Designing a minibinder against a DUF177 domain-containing protein

How can a small protein grip a surface where greasy side chains lie among charges and exposed backbone? Covering the greasy parts is generally favorable, but each polar group that loses its water needs another partner. That is the problem at this site, formed from helix and loops on a DUF177 domain-containing protein from unclassified Elusimicrobiota.

Target sequence: MSSEFRFPLTDAKENGQMAVSAKTAPETFPDALSEGALKGPVSLVGMILAVDDEASFTGTAAGRWTFECTRCLKPLELEWTAPIEAMVPIDGGPMDLTDEVRQSIALAQPMKVLCRPDCKGLCAVCKKNRNEVDCGHPEGLAGDGVPGGGFTETRKPRLTPRPHKG

The starting binder, 76 residues long: RRYVEYDGRRYRITKYKRYYDDDDDLLYLVAVARDDRNSRPFDVFRARFDPYDYDYDDYRFEGRDRDGRRYRIYLR

The predicted pose of the binder on its target:
Amino acid sequence: MSSEFRFPLTDAKENGQMAVSAKTAPETFPDALSEGALKGPVSLVGMILAVDDEASFTGTAAGRWTFECTRCLKPLELEWTAPIEAMVPIDGGPMDLTDEVRQSIALAQPMKVLCRPDCKGLCAVCKKNRNEVDCGHPEGLAGDGVPGGGFTETRKPRLTPRPHKG
Amino acid sequence: RRYVEYDGRRYRITKYKRYYDDDDDLLYLVAVARDDRNSRPFDVFRARFDPYDYDYDDYRFEGRDRDGRRYRIYLR
Repeated sequence: MSSEFRFPLTDAKENGQMAVSAKTAPETFPDALSEGALKGPVSLVGMILAVDDEASFTGTAAGRWTFECTRCLKPLELEWTAPIEAMVPIDGGPMDLTDEVRQSIALAQPMKVLCRPDCKGLCAVCKKNRNEVDCGHPEGLAGDGVPGGGFTETRKPRLTPRPHKG
Repeated sequence: RRYVEYDGRRYRITKYKRYYDDDDDLLYLVAVARDDRNSRPFDVFRARFDPYDYDYDDYRFEGRDRDGRRYRIYLR
């Protein structure tokens, strides 16, 4: 299926270069994120250069996406950018950057998203958001297995090596 | 030479990055890889490791998918 990120190379061949400024719907990349979702249009801005029998693109993709806070599950909408570079032979067809952009979005996605650096997370007892209320229950995570939660905050690695590692 | 072994197949790595998270003191590797016989899908493979581990191997990393199945990432 064609997308807005397919560019005929006619002008780049004739002029040596071609500016790119395009947008496409987020549905163009339905599997780019393992978690969260793209929101709003994805833009692509950059330059195609044609030298000898090759065309190269250098530019940036950008847009917005939504994720849930890792600790309190609050939905967050964030801006993102990803560098895009590609090179193809000039053989009469267009330069299609759709898959390159999709892969770069996948690479850019965050491993951990926090609504704030010191997010307190959810109460394990009542499930209320501890950033908003003090429920009085013992501190803890909303559930086991939340990576990078506050449970690790009391220990920082020292500059010295660990005594052993198995 | 850069590939992921997963589910009996090799996936060619097309993009990867490393970054260090000060909050948990772990190094993360993210790799985007595809099976060359499949023109559409790619998979994102993630690994994390302790950078202070003296047994650290810069060329081989392990991770697990959501079902717990292991994969190995090679960056030779």

All structures and effects on binding here are computed, not measured, and may be mistaken. Each trial mutates the best design so far and is compared with it.

Q: What does K17I do, replacing a lysine in the binder's second strand with isoleucine?

A: It is expected to hurt badly. Lys17 lies against target Leu107 and hydrogen-bonds to its backbone. Isoleucine's side chain cannot make that bond, which may be why the variant cannot be placed reliably on the target.

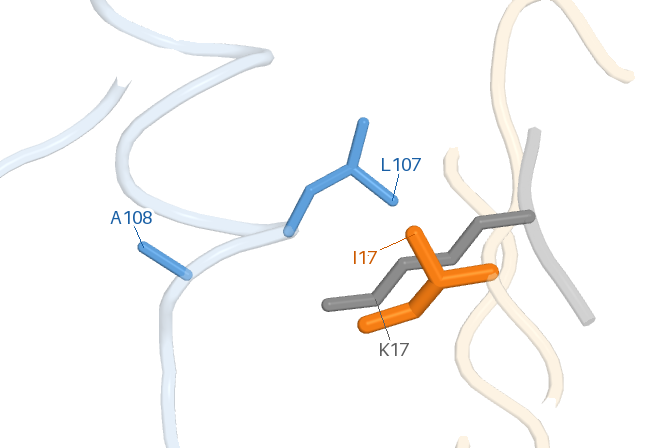
K17I beside target Leu107 and Ala108, with the old side chain gray, the new one orange and the target's residues blue. Only one of the repeated predictions is pictured each time, with dashes for its possible hydrogen bonds; a bond that most other predictions lack is treated as absent in the text.

Q: What about Y16V, a smaller side chain next door?

A: The modelled interaction gets weaker. Binder Tyr16 only grazes target Leu107, and the variant's placement is uncertain, so the contacts do not explain the loss.

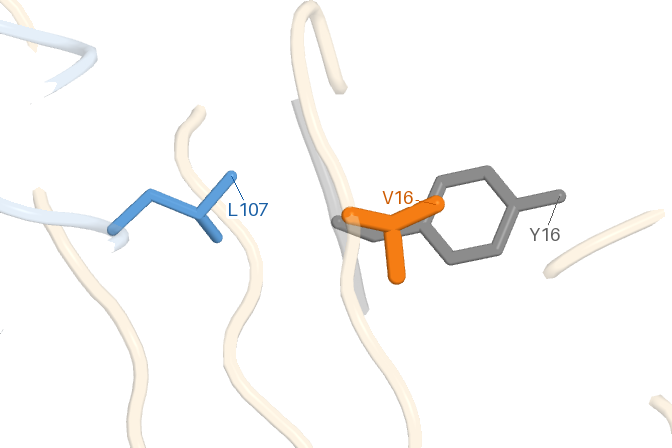
Y16V near target Leu107, with the variant laid onto the earlier design's pose.

Q: How does Y28F fare, removing a hydroxyl in the third strand?

A: This is expected to hurt. Either ring rests on target Met111, but the binder shifts. Its Lys15 stops packing against target Gln103 and Ser104, and its Arg34 loses a salt bridge to target Asp99. The cost may lie in those indirect losses.

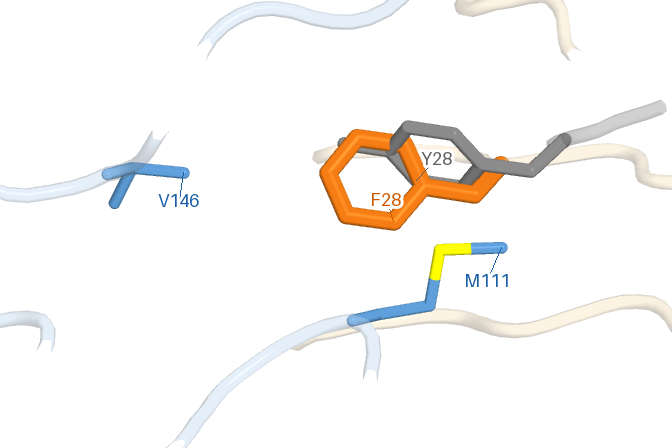
Y28F with target Met111 and Val146.

Q: What follows when R46A shortens an arginine in the fourth strand?

A: The modelled interaction weakens. Arg46 hydrogen-bonds to target Ser34 and Gln109 and leans on Met111. Alanine merely brushes target Ser34 and Leu159, and the binder sits differently.

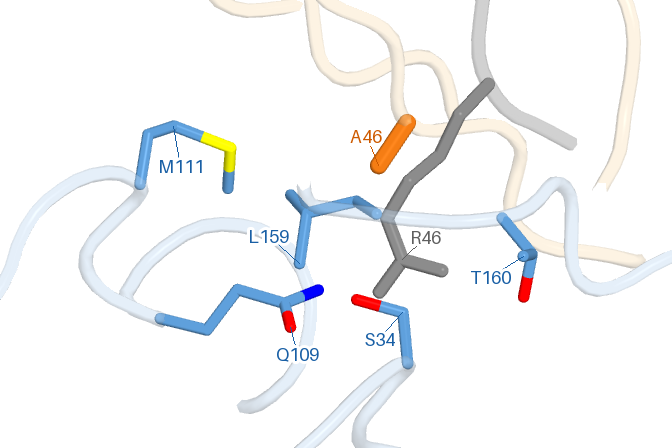
R46A with target Ser34, Gln109, Met111 and Leu159.

Q: Does D50I matter, making an acidic loop residue hydrophobic?

A: Little change is expected. Asp50 forms a salt bridge with target Arg162, while isoleucine finds no lasting partner, so that bridge appears dispensable.

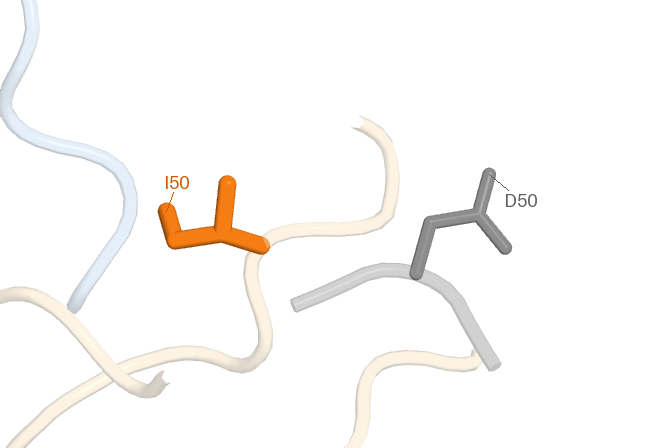
D50I, with the old binder laid onto the new pose and no target residue close enough to draw.

Q: And F42S, exchanging a loop phenylalanine for serine?

A: The mutation is expected to hurt. Phe42 covers Arg102, Gln103 and Ala106 on the target helix. Small, polar serine probably cannot replace that packing, and no dependable binding arrangement emerges.

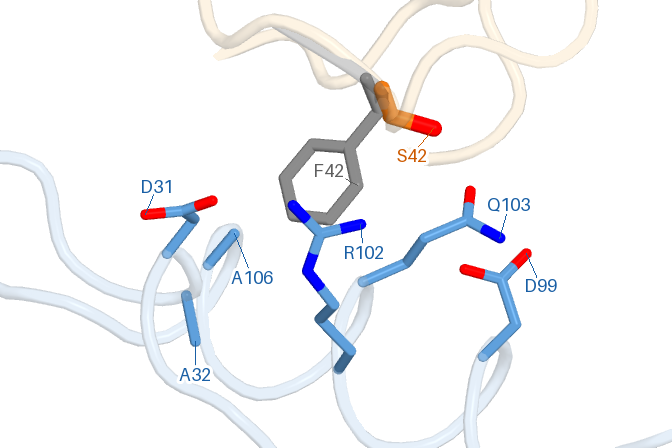
F42S laid onto the earlier design's pose, near target Arg102, Gln103 and Ala106.

Q: How does leucine do in the second strand, as K17L?

A: The modelled interaction gets much weaker, again with no trustworthy placement. Two differently shaped hydrophobic residues now fare alike, suggesting that what matters is the lysine's amine, with its bond to the backbone of target Leu107.

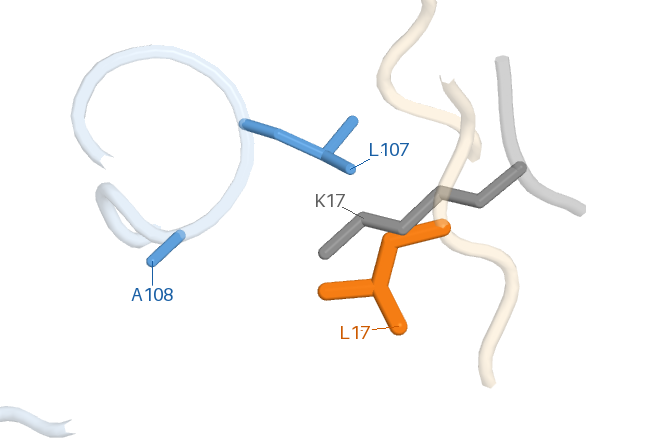
K17L beside target Leu107 and Ala108.

Q: What if R46G removes that fourth-strand side chain altogether?

A: The modelled interaction holds about level. Arginine's hydrogen bonds disappear, and glycine hardly reaches target Met111. Losing those bonds therefore cannot by itself explain the alanine result, and the contacts leave the difference unresolved.

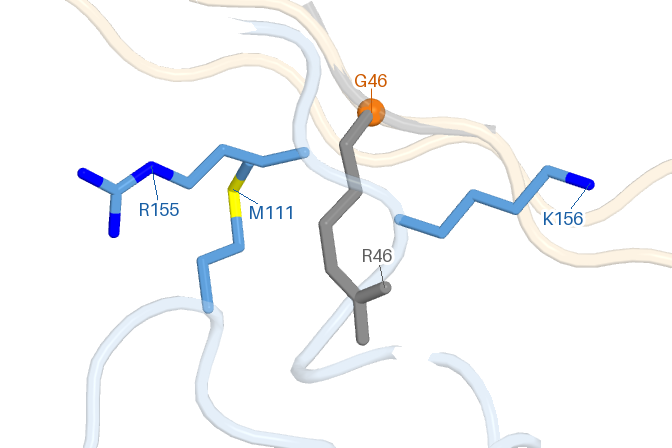
R46G with target Met111, Arg155 and Lys156, the old binder laid onto the new pose.

Q: What comes of R48V, further along that strand?

A: It is expected neither to help nor to hurt. Arg48 just skims target Pro147, whereas valine settles against target Phe151, apparently with no net benefit.

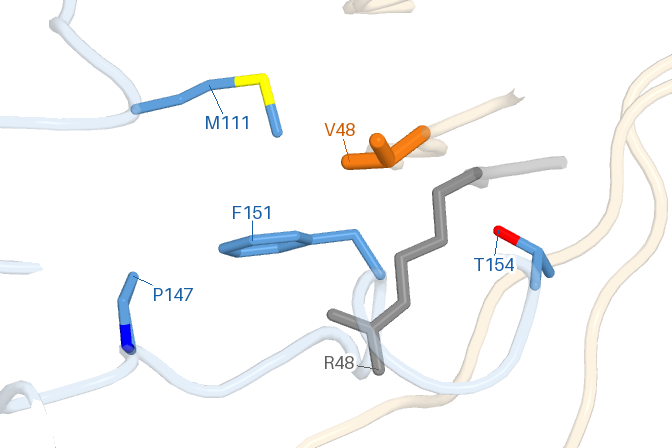
R48V with target Pro147 and Phe151.

Q: What happens when V30Q puts a polar amide in the third strand?

A: The modelled interaction gets stronger, and the mutation is carried forward. Like valine, glutamine packs against target Leu107 and Met111, but it also hydrogen-bonds to the backbone of target Leu107 and Gln109. Satisfying backbone beside a greasy patch plausibly explains the gain. The binder also shifts, bringing its Tyr52 onto target Arg162 and Pro163 and breaking the bond from its Arg46 to target Ser34.

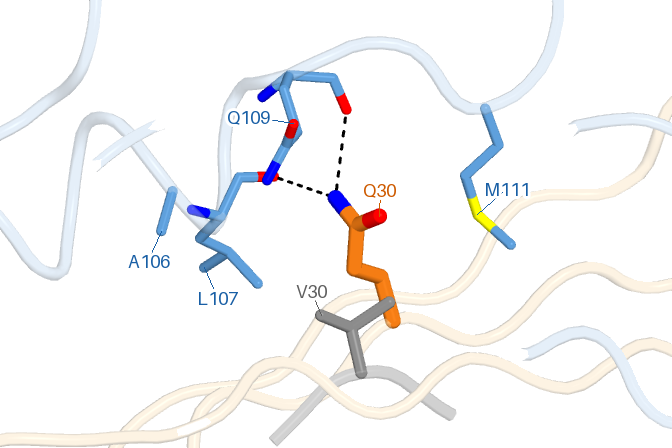
V30Q among target Ala106, Leu107, Gln109 and Met111.

Q: What does D43Y bring, trading an acid for an aromatic ring in the fourth strand?

A: It is expected to help, and joins V30Q in the best design so far. Asp43 has no stable contact, while tyrosine lies against target Pro157, and aromatic rings often pair well with proline. Rearrangement may contribute too: binder Arg40 gains a backbone hydrogen bond with target Arg102, although both it and binder Arg34 now bring like charge near that residue. The binder's Arg46 loses its bond to target Gln109, and its Asp50 salt bridge goes.

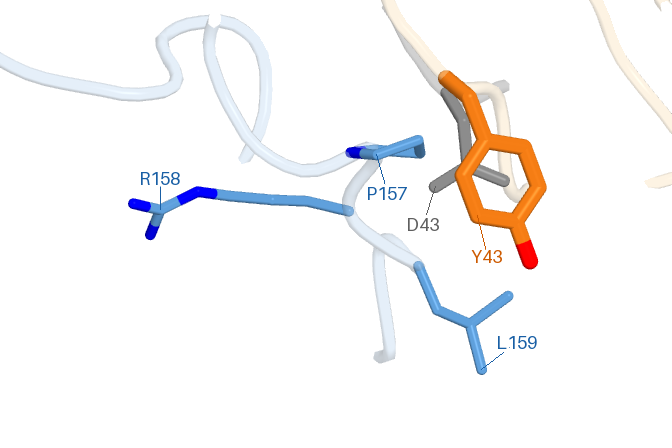
D43Y beside target Pro157, Arg158 and Leu159.

Q: How does Y16Q perform, placing glutamine in the second strand?

A: A weaker modelled interaction results. Both residues scarcely meet target Leu107. Binder Val32 leaves target Ala106, while binder Asp24 gains a salt bridge to target Lys112. Since valine also does worse here, Tyr16 may support the binder's own structure.

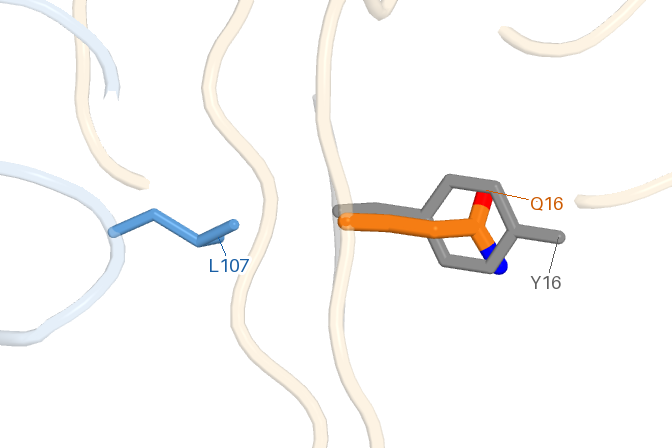
Y16Q near target Leu107.

Q: What is the effect of R34Y, in the third strand?

A: It is expected to hurt. Tyrosine removes the like charge near target Arg102, hydrogen-bonds to target Asp99 and Arg102, and touches Gln103. However, the salt bridge to Asp99 goes, as do binder Arg40's backbone bond and binder Phe42's contact with Gln103. These losses seem to outweigh the gains.

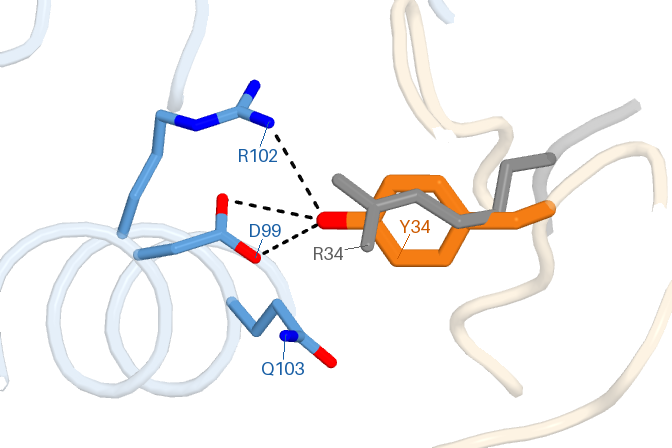
R34Y with target Asp99, Arg102 and Gln103.

Q: And a tyrosine in the fourth strand, R48Y?

A: No real difference is expected. Arginine's faint contacts around target Phe151 give way to packing against target Pro157 and Arg158. As with valine, added packing brings no clear reward.

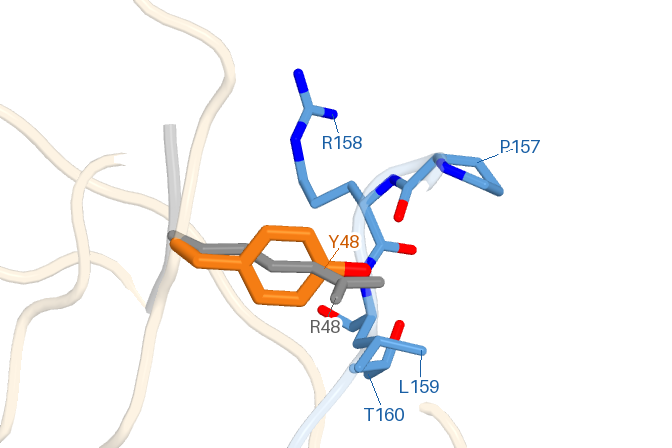
R48Y near target Pro157 and Arg158, the old binder laid onto the new pose.

Q: What does R64K do, swapping one positive residue for another in the fifth strand?

A: The modelled interaction stays much the same. A backbone-to-backbone hydrogen bond with target Thr152 is replaced by packing against target Phe151, perhaps an even trade.

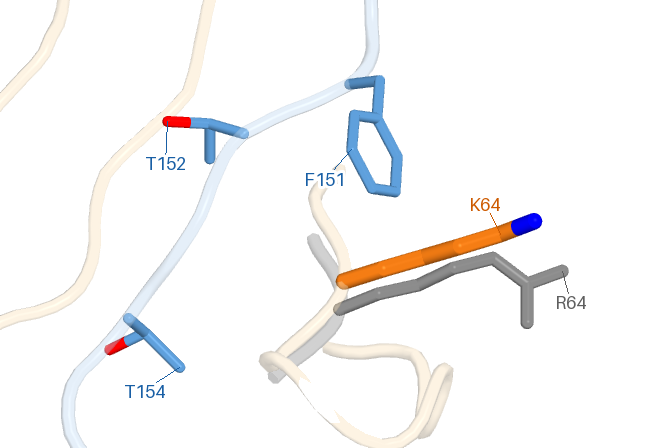
R64K with target Phe151, Thr152 and Thr154.

Q: How does F42L turn out, giving the loop a leucine in place of its ring?

A: The modelled interaction strengthens, and the mutation is kept. Leucine still rests on target Arg102 and Gln103 but no longer reaches Ala106, and binder Val32 loses contact with Gln103. The contacts alone do not explain the gain. Taken with serine, the result suggests that a medium-sized hydrophobic side chain fits well.

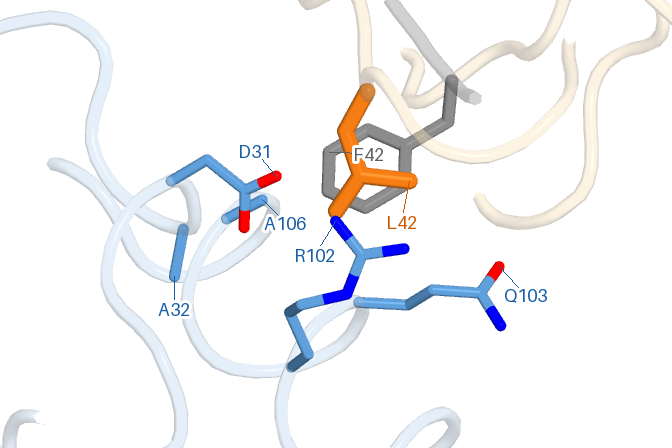
F42L with target Arg102, Gln103 and Ala106.

The best design overall is V30Q/F42L/D43Y, predicted to bind far better than the start, with a confidently modelled interface.

Its sequence: RRYVEYDGRRYRITKYKRYYDDDDDLLYLQAVARDDRNSRPLYVFRARFDPYDYDYDDYRFEGRDRDGRRYRIYLR

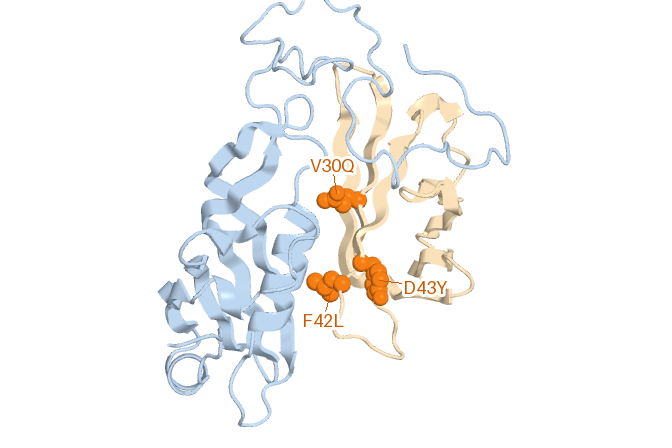
The whole final complex, with the target pale blue, the binder pale orange and the side chains that differ from the start as orange spheres.

The predictions favor a binder that covers target Leu107 and Met111 while hydrogen-bonding to the nearby backbone. Binder Lys17 and Gln30 supply long side chains with polar tips, and its Tyr19, Tyr28 and Val32 supply packing. Along the target helix, they favor positive residues at binder positions 15 and 34, facing target Glu100 and Asp99, and leucine at binder position 42. Tyrosine is preferred to aspartate at 43, although its contact with target Pro157 is not evident in the final model.

The changes to avoid in the binder are hydrophobic replacements for Lys17, serine at 42, tyrosine at 34, alanine at 46, and giving up Tyr16 or the hydroxyl of Tyr28. Its positions 48, 50 and 64 are predicted to tolerate the substitutions tried.